Engineer: The target is 5-hydroxyisourate hydrolase, an enzyme of uric acid breakdown, and the binder is a nanobody, numbered sequentially along its chain.

Target: MSAARSPITTHVLDVAEGRPAAGVAVRLERAMGGGFAPLASGVTDADGRCSTLLAPDHALEAGVYRISFDVGAYQTGFYPSVSIDFRVEATDEHYHVPLLLSPYGYSTYRGS

Starting binder: EVQLAESGGGLVEPGGSLRLSCAASGRTYRPLASGWGRQAPGKQRELVATIYFNGSTSYVDSVKGRFTISRDNAKNTVYLQMNSLKPEDTAVYYCNAVFEENEEKYIYSWGQGTQVTVSS

Modelled complex:
């Protein structure tokens, strides 16, 4: 049972410090007309989460989305930013796209 | 809870090798990332190697080509093979890991550390 939350959420996990990454600026965009249009933005909280990007009752549309992280403002490392494109097909599902962040590497996956 | 235990540290001559092990015990959850950090006296801890759930790895430049991180999922153990050791590699080495428990819940663990000393 989860609280009411955005249909698209993220979590930034600070692998280097072994803790959630708080204060990371996050942007969400949707592919439209050959480019990406802004859809939402937020900042990760003390638990490293961005759970309120979209309203909980927001009607997702199928398509390609882009989630972006201003990791350069958060850490000294190789990456100024990270952007991840993912597909939304089932519009009645929740999409969790976390970022596992290190100074010289990162990983992502579709979370639960 | 997940507990991490490092082993394999010791005294070694410059140019030598050591293999560190980090065994996870307790409730074992699906690992998302594991890493090795080190802290020399008077310095901040620095992460030197990471292995992610998909097998990809990353390293800080000062150890690239000399250190190799690897994982044995059947043994819940992460390794750091350290070759061509230099005096500046002297530090306490800590393993860490982040585990996914369920539904956006994560567990972060650190070990107690194992001393590596490189000196003639």
């Amino acid at each position: 049972m989860s609280a009411a939350r955005s249909p698209i959420t993220t979590h930034v996990l600070d692998v280097a410090e072994g803790r959630p990454a708080a204060g990371v600026a996050v942007r969400l965009e949707r592919a439209m007309g050959g480019g990406f249009a802004p859809l939402a933005s937020g900042v990760t909280d003390a638990d490293g989460r961005c759970s309120t990007l979209l309203a909980p009752d927001h009607a997702l549309e199928a398509g390609v989305y882009r989630i972006s992280f201003d990791v350069g403002a958060y850490q000294t490392g190789f990456y100024p930013s990270v952007s991840i494109d993912f597909r939304v097909e089932a519009t009645d599902e929740h999409y969790h796209v976390p970022l596992l962040l290190s100074p010289y590497g990162y990983s992502t996956y579709r979370g639960s | 809870e997940v507990q991490l235990a490092e082993s394999g540290g010791g005294l070694v001559e410059p140019g030598g090798s050591l293999r560190l092990s980090c065994a996870a015990s307790g409730r074992t959850y699906r690992p998302l990332a594991s890493g090795w950090g080190r802290q020399a006296p008077g310095k901040q801890r620095e992460l030197v190697a990471t292995i992610y759930f998909n097998g990809s790895t990353s390293y800080v430049d000062s150890v690239k080509g000399r250190f190799t991180i690897s994982r044995d999922n059947a043994k819940n153990t992460v390794y750091l093979q350290m070759n061509s050791l230099k005096p500046e590699d002297t530090a306490v080495y800590y393993c860490n890991a982040v585990f996914e428990e369920n539904e956006e819940k994560y567990i972060y663990s650190w070990g107690q550390g194992t001393q590596v000393t490189v000196s003639s």

Where is the site?

Analyst: It spans strands and loops of the target, including nonpolar L13, V15 and L100, the stretch from S102 to Y109, and positively charged R5 and R49. All structures and outcomes here are computed, and none has been checked by experiment.

Engineer: What happens to affinity with F to I at position 53, in CDR2?

Analyst: Predicted affinity falls steeply. The phenylalanine rests against target L100, T108 and Y109, while the mutant has no reliable pose. A branched side chain may be a poor substitute for that flat ring.

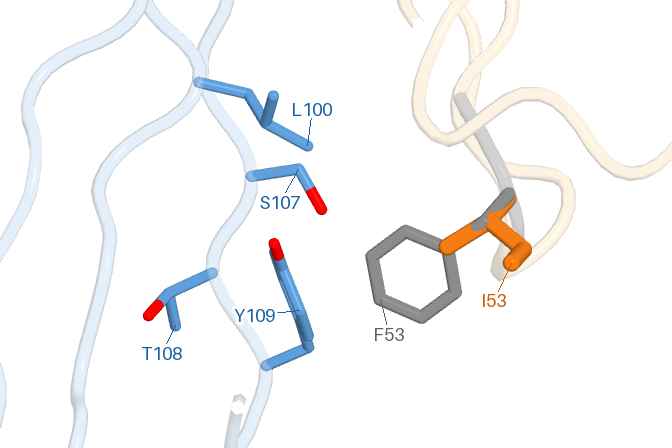
F to I at position 53 near target L100, T108 and Y109, with the old side chain gray, the new one orange and target residues blue. Only one of the repeated predictions is pictured each time, with dashes for its possible hydrogen bonds; the discussion ignores those that don't recur across predictions.

Engineer: Does E to Y at position 104, in CDR3, reduce binding?

Analyst: Yes, in the predictions. Glutamate forms salt bridges with target R5 and R49 and hydrogen bonds with T9, H94 and H96. Tyrosine still touches both arginines but loses those interactions. Binder E103 gains a bridge to R5, apparently too little compensation.

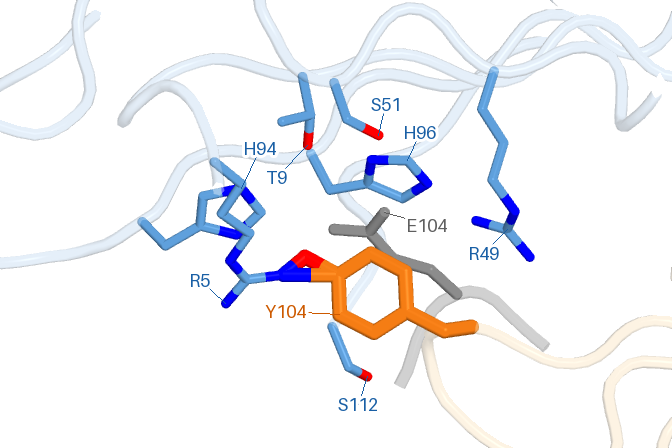
E to Y at position 104, near target R5, R49 and H96.

Engineer: Does Y to L at position 106, also in CDR3, lower affinity?

Analyst: Yes, predicted affinity drops sharply, with no dependable pose. Tyrosine lies against target H11 and L13 and hydrogen bonds to H96 and Y109. Leucine is shorter and has no polar tip, which may explain the loss.

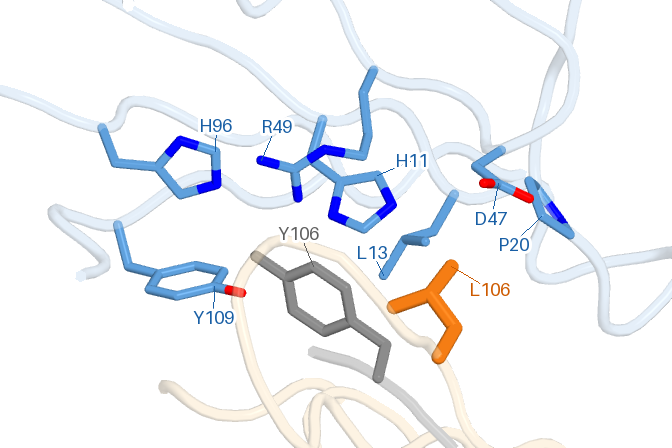
Y to L at position 106, near target H11, L13, H96 and Y109.

Engineer: Would E to Q at position 103 mature affinity?

Analyst: No, modelled affinity stays flat. This CDR3 glutamate only grazes target S112. Glutamine settles against it and hydrogen bonds to its backbone, but a bond at the flexible chain end probably adds little. The baseline stays.

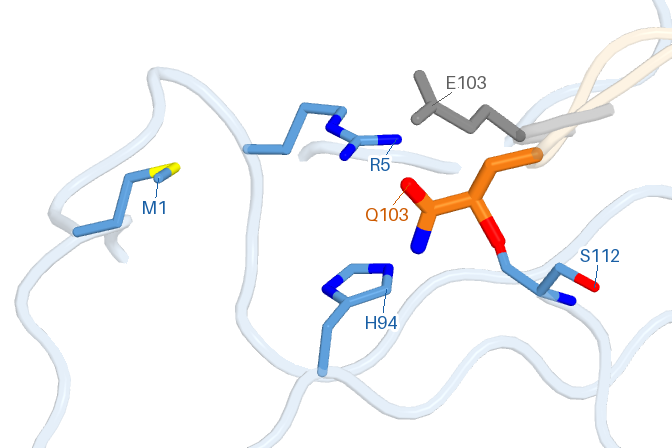
E to Q at position 103, near target R5 and S112.

Engineer: Is the mutant with Y to W at position 108 a worse binder than the baseline?

Analyst: Yes, it is predicted to be far worse. This CDR3 tyrosine fits against target L13, G18, R19 and P20. Tryptophan yields no convincing pose, perhaps because its double ring is too bulky there.

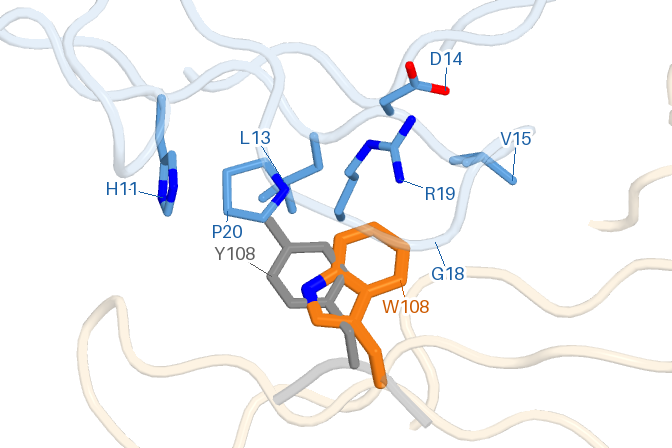
Y to W at position 108, near target L13, G18, R19 and P20.

Engineer: What affinity change is expected for N to L at position 96?

Analyst: A decrease. At the base of CDR3, asparagine hydrogen bonds to the backbone of target V15. Leucine's side chain cannot do that, a likely reason the mutant's pose is uncertain.

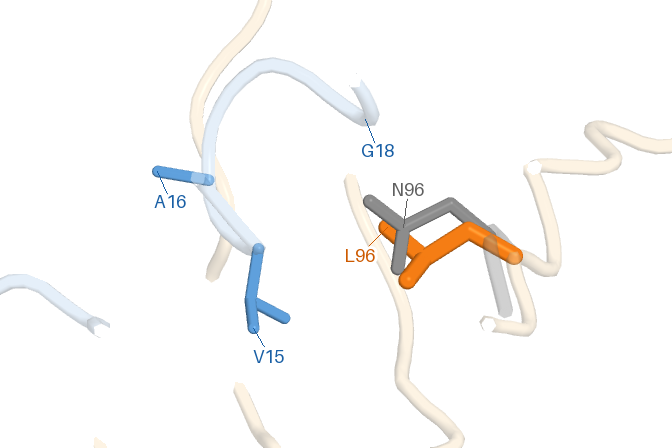
N to L at position 96, near target V15 and A16.

Engineer: What happens with F to L at position 53?

Analyst: Computed affinity falls heavily, and no trustworthy pose emerges. Like isoleucine, leucine is hydrophobic, so that property alone seems insufficient beside target L100 and Y109.

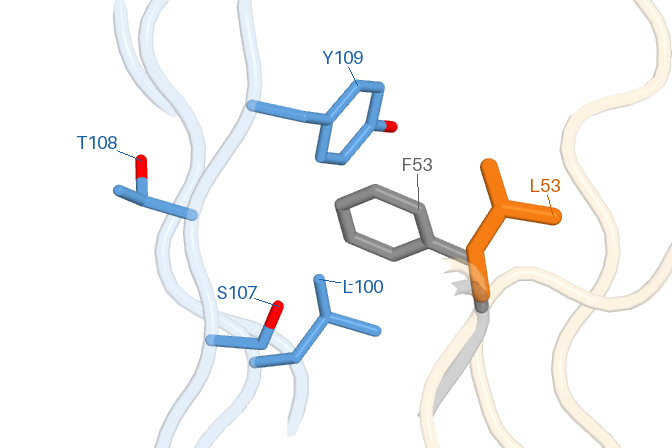
F to L at position 53, near target L100, T108 and Y109.

Engineer: Does E to Q at position 100, together with E to D at position 104, reduce binding?

Analyst: Yes, modelled binding weakens. Binder position 100 only brushes target Y109 and S112 either way. Aspartate at 104 keeps the charge but loses the salt bridges and hardly reaches target R49, while binder E103 picks up R5 and R49. The shorter side chain is the likelier cause, though the edits are not separated.

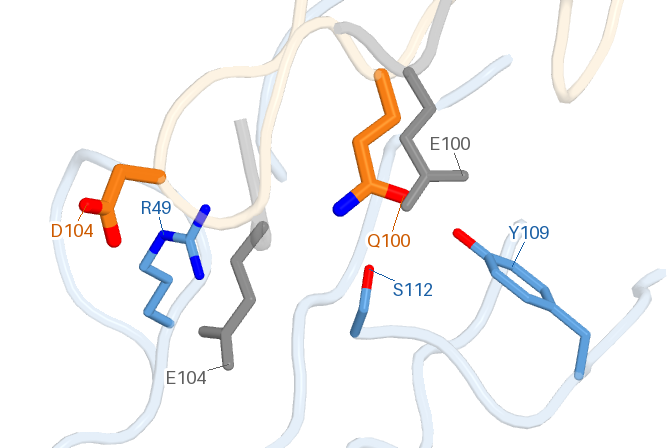
E to D at position 104 and E to Q at position 100, near target R49, Y109 and S112, with the old binder laid onto the new pose.

Engineer: Do L to W at position 32 and S to E at position 58 together lower affinity?

Analyst: Yes, greatly, by prediction, and the pose is unresolved. Binder L32, in CDR1, sits against target L100 and Y109, while binder S58, in CDR2, skims S102, Y104 and G105. Crowding by tryptophan or the added charge could be responsible.

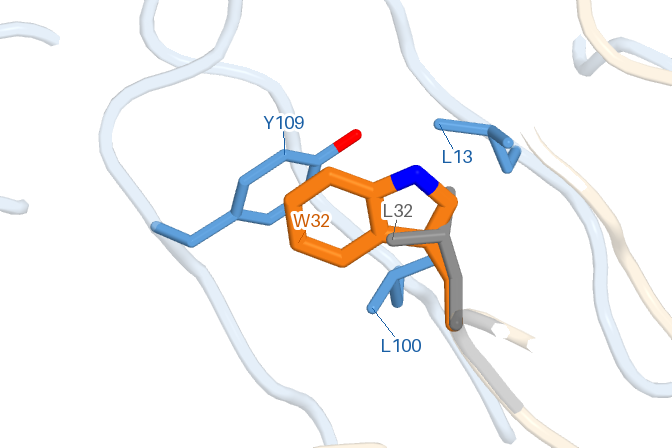
L to W at position 32, near target L13, L100 and Y109, with the mutant laid onto the earlier pose.

Engineer: Would F to M at position 53 be an affinity-maturing edit?

Analyst: No, it badly erodes predicted affinity and leaves no credible pose. Even flexible methionine fails to replace phenylalanine against target L100, T108 and Y109, suggesting that a ring matters.

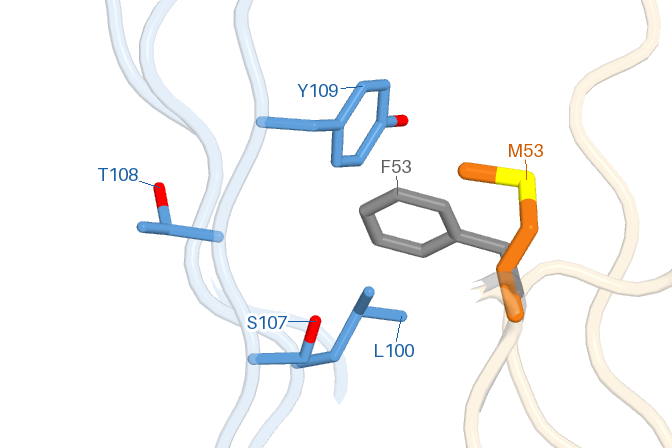
F to M at position 53, near target L100, T108 and Y109.

Engineer: Is Y to M at position 106 worse than the baseline?

Analyst: Yes, far worse in the model, with no settled pose. Methionine is longer than leucine but likewise lacks a strongly polar end for the region around target H96 and Y109.

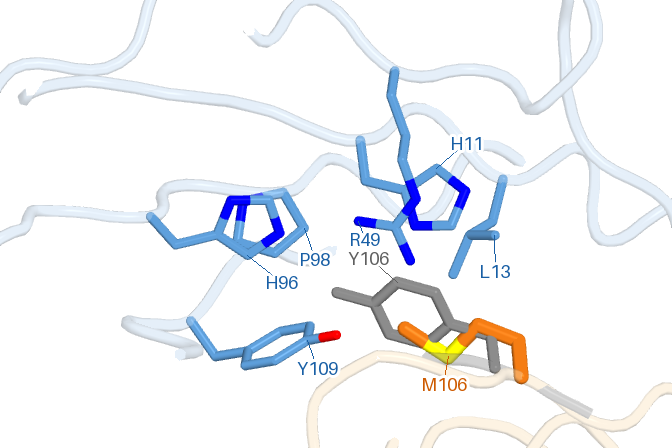
Y to M at position 106, near target H11, L13, H96 and Y109.

Engineer: What change is expected from F to W at position 53 with V to I at position 98?

Analyst: An increase, so this mutant becomes the baseline. Tryptophan keeps a ring against target Y109 and trades contact with L100 and T108 for a hydrogen bond to S107. In CDR3, valine scarcely reaches target L13 and L100, whereas the larger isoleucine packs against L13 and V15. Either edit or both may help.

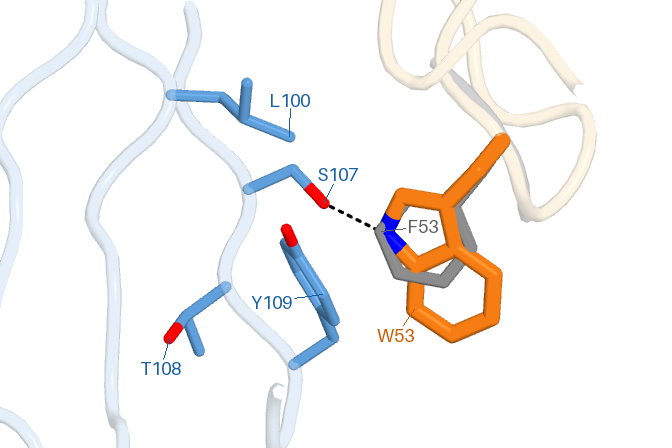
F to W at position 53, near target L100, S107 and Y109.

Engineer: What happens to affinity with W to H at position 53?

Analyst: Predicted affinity rises, and histidine is carried forward. Both rings touch target Y109 and hydrogen bond to S107, so the contacts do not explain the gain.

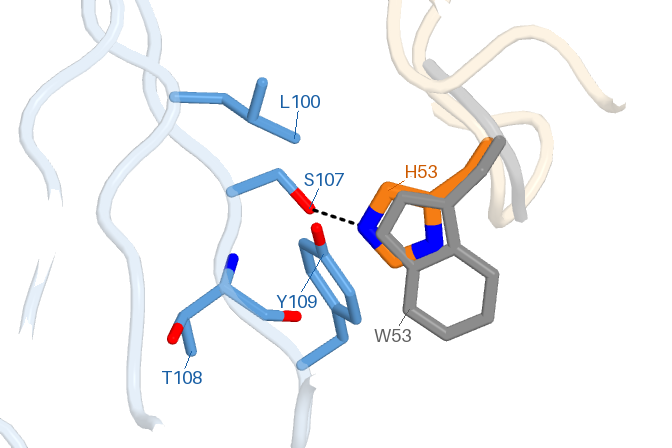
W to H at position 53, near target S107 and Y109.

Engineer: Does N to D at position 96, with E to V at position 104, reduce binding?

Analyst: Yes, predicted binding falls a long way, with no reliable pose. Aspartate lacks the amide donor that may serve the backbone of target V15, and valine cannot form salt bridges with R5 and R49. Their shares of the loss are unknown.

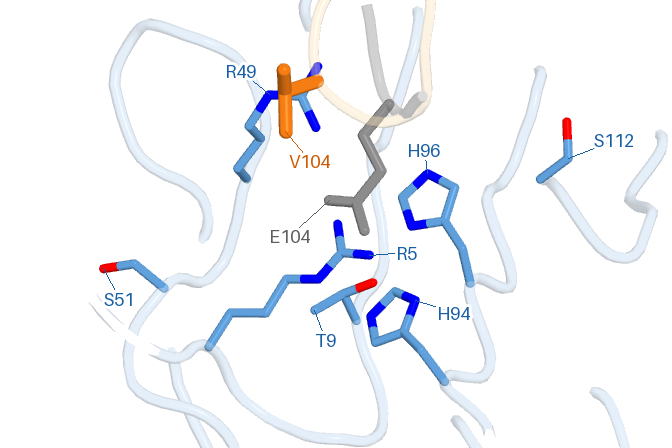
E to V at position 104, near target R5, R49 and H96.

Engineer: Does Y to F at position 52, in CDR2, lower affinity?

Analyst: No, it raises computed affinity, giving a new baseline. The ring stays against target L100, Y106 and S107. Hydrogen bonds to S102 and the G105 backbone disappear, but phenylalanine packs against G105, and binder T50 now packs against S102. The hydroxyl may have cost more to bury than its bonds repaid.

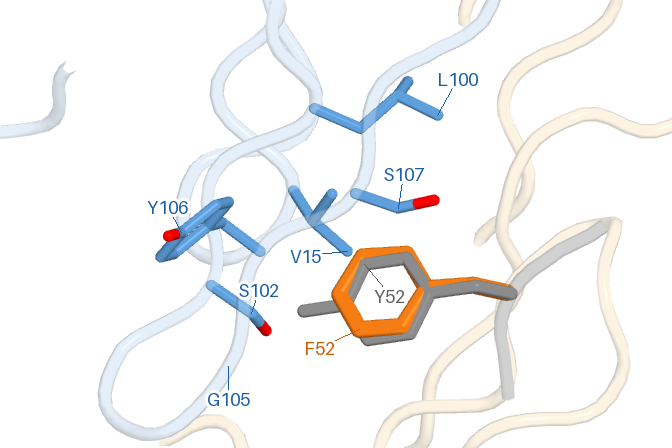
Y to F at position 52, near target L100, S102, G105 and Y106.

Engineer: Would R to F at position 30, in CDR1, mature affinity?

Analyst: No, predicted affinity is about level, so arginine stays. It only glances off target Y109, and phenylalanine makes no lasting contact.

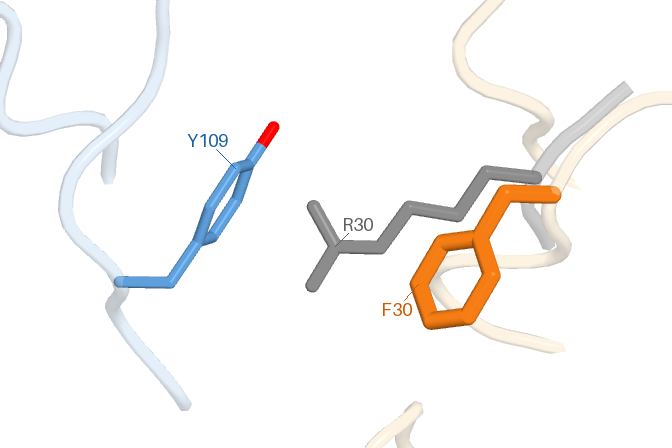
R to F at position 30, near target Y109.

Engineer: Is the mutant with F to L at position 52 and I to V at position 98 worse than the baseline?

Analyst: Yes, much worse by prediction. Leucine touches target V15 and Y106 but gives up L100, G105 and S107, while valine keeps L13 and loses V15. Other contacts shift too, with binder V60 leaving target Y104. Both smaller side chains may underfill the interface, but neither edit is isolated.

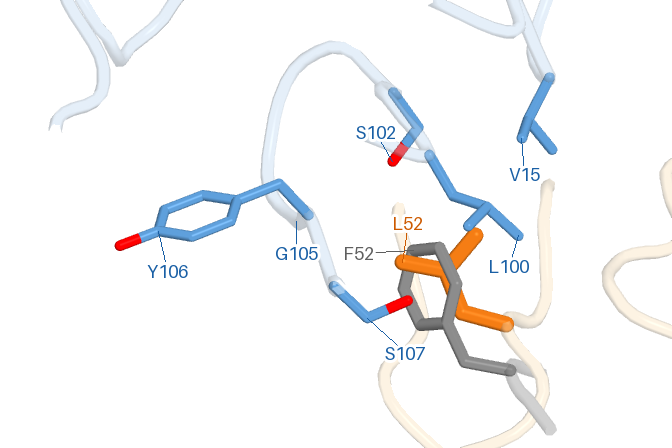
F to L at position 52, near target V15, L100 and Y106.

Engineer: What change is expected for R to L at position 30?

Analyst: None to speak of, and the baseline stands. Leucine finds no steady partner at this apparently peripheral position. Binder E103 loses its bridge to target R5 without evident cost.

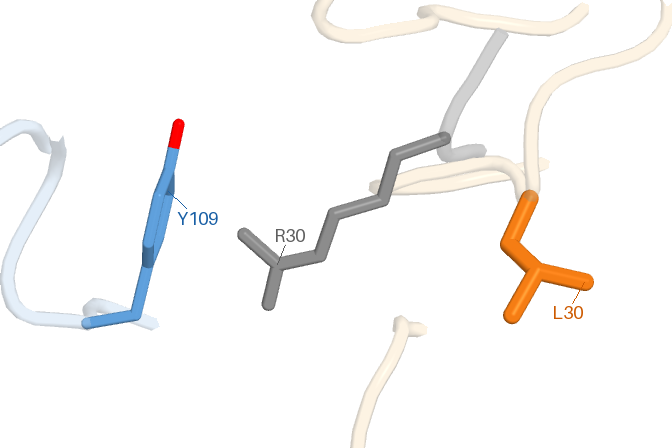
R to L at position 30, near target Y109.

Engineer: What happens to affinity with Y to R at position 106?

Analyst: Predicted affinity holds steady, and tyrosine stays. Arginine loses tyrosine's contacts and brings positive charge near target R49, while binder E104 loses its bridge to R5. The contacts do not explain this tolerance, though arginine, unlike leucine and methionine, shares tyrosine's long reach and polar end.

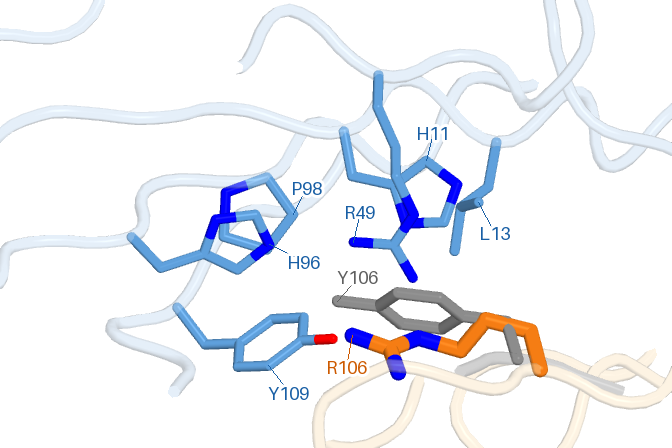
Y to R at position 106, near target H11, R49, H96 and Y109.

Engineer: Which design is best overall?

Analyst: The one with F52, H53 and I98. It has a confidently modelled interface and is predicted to bind far better than the start.

Final binder: EVQLAESGGGLVEPGGSLRLSCAASGRTYRPLASGWGRQAPGKQRELVATIFHNGSTSYVDSVKGRFTISRDNAKNTVYLQMNSLKPEDTAVYYCNAIFEENEEKYIYSWGQGTQVTVSS

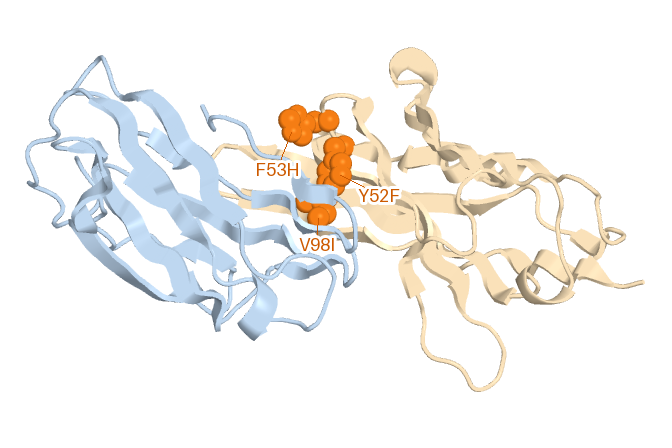
The final complex, with the target pale blue, the binder pale orange and side chains that differ from the start as orange spheres.

Engineer: What does this target want from a binder?

Analyst: The predictions favor rings in CDR2: phenylalanine at 52 against target L100 and G105 through S107, and histidine at 53, touching Y109 and bonding to S107. In CDR3 they favor asparagine at 96 for the target's V15 backbone, glutamate at 104 near R5 and R49, and tyrosine at 108 against L13 and P20. Position 106 takes tyrosine or arginine. Isoleucine at 98 and leucine at 32 supply nonpolar packing, though both are judged only through paired edits.

The predictions argue against nonaromatic side chains at 53, leucine or methionine at 106, tryptophan at 108, and giving up N96 or E104. The edits at binder positions 30 and 103 make little difference.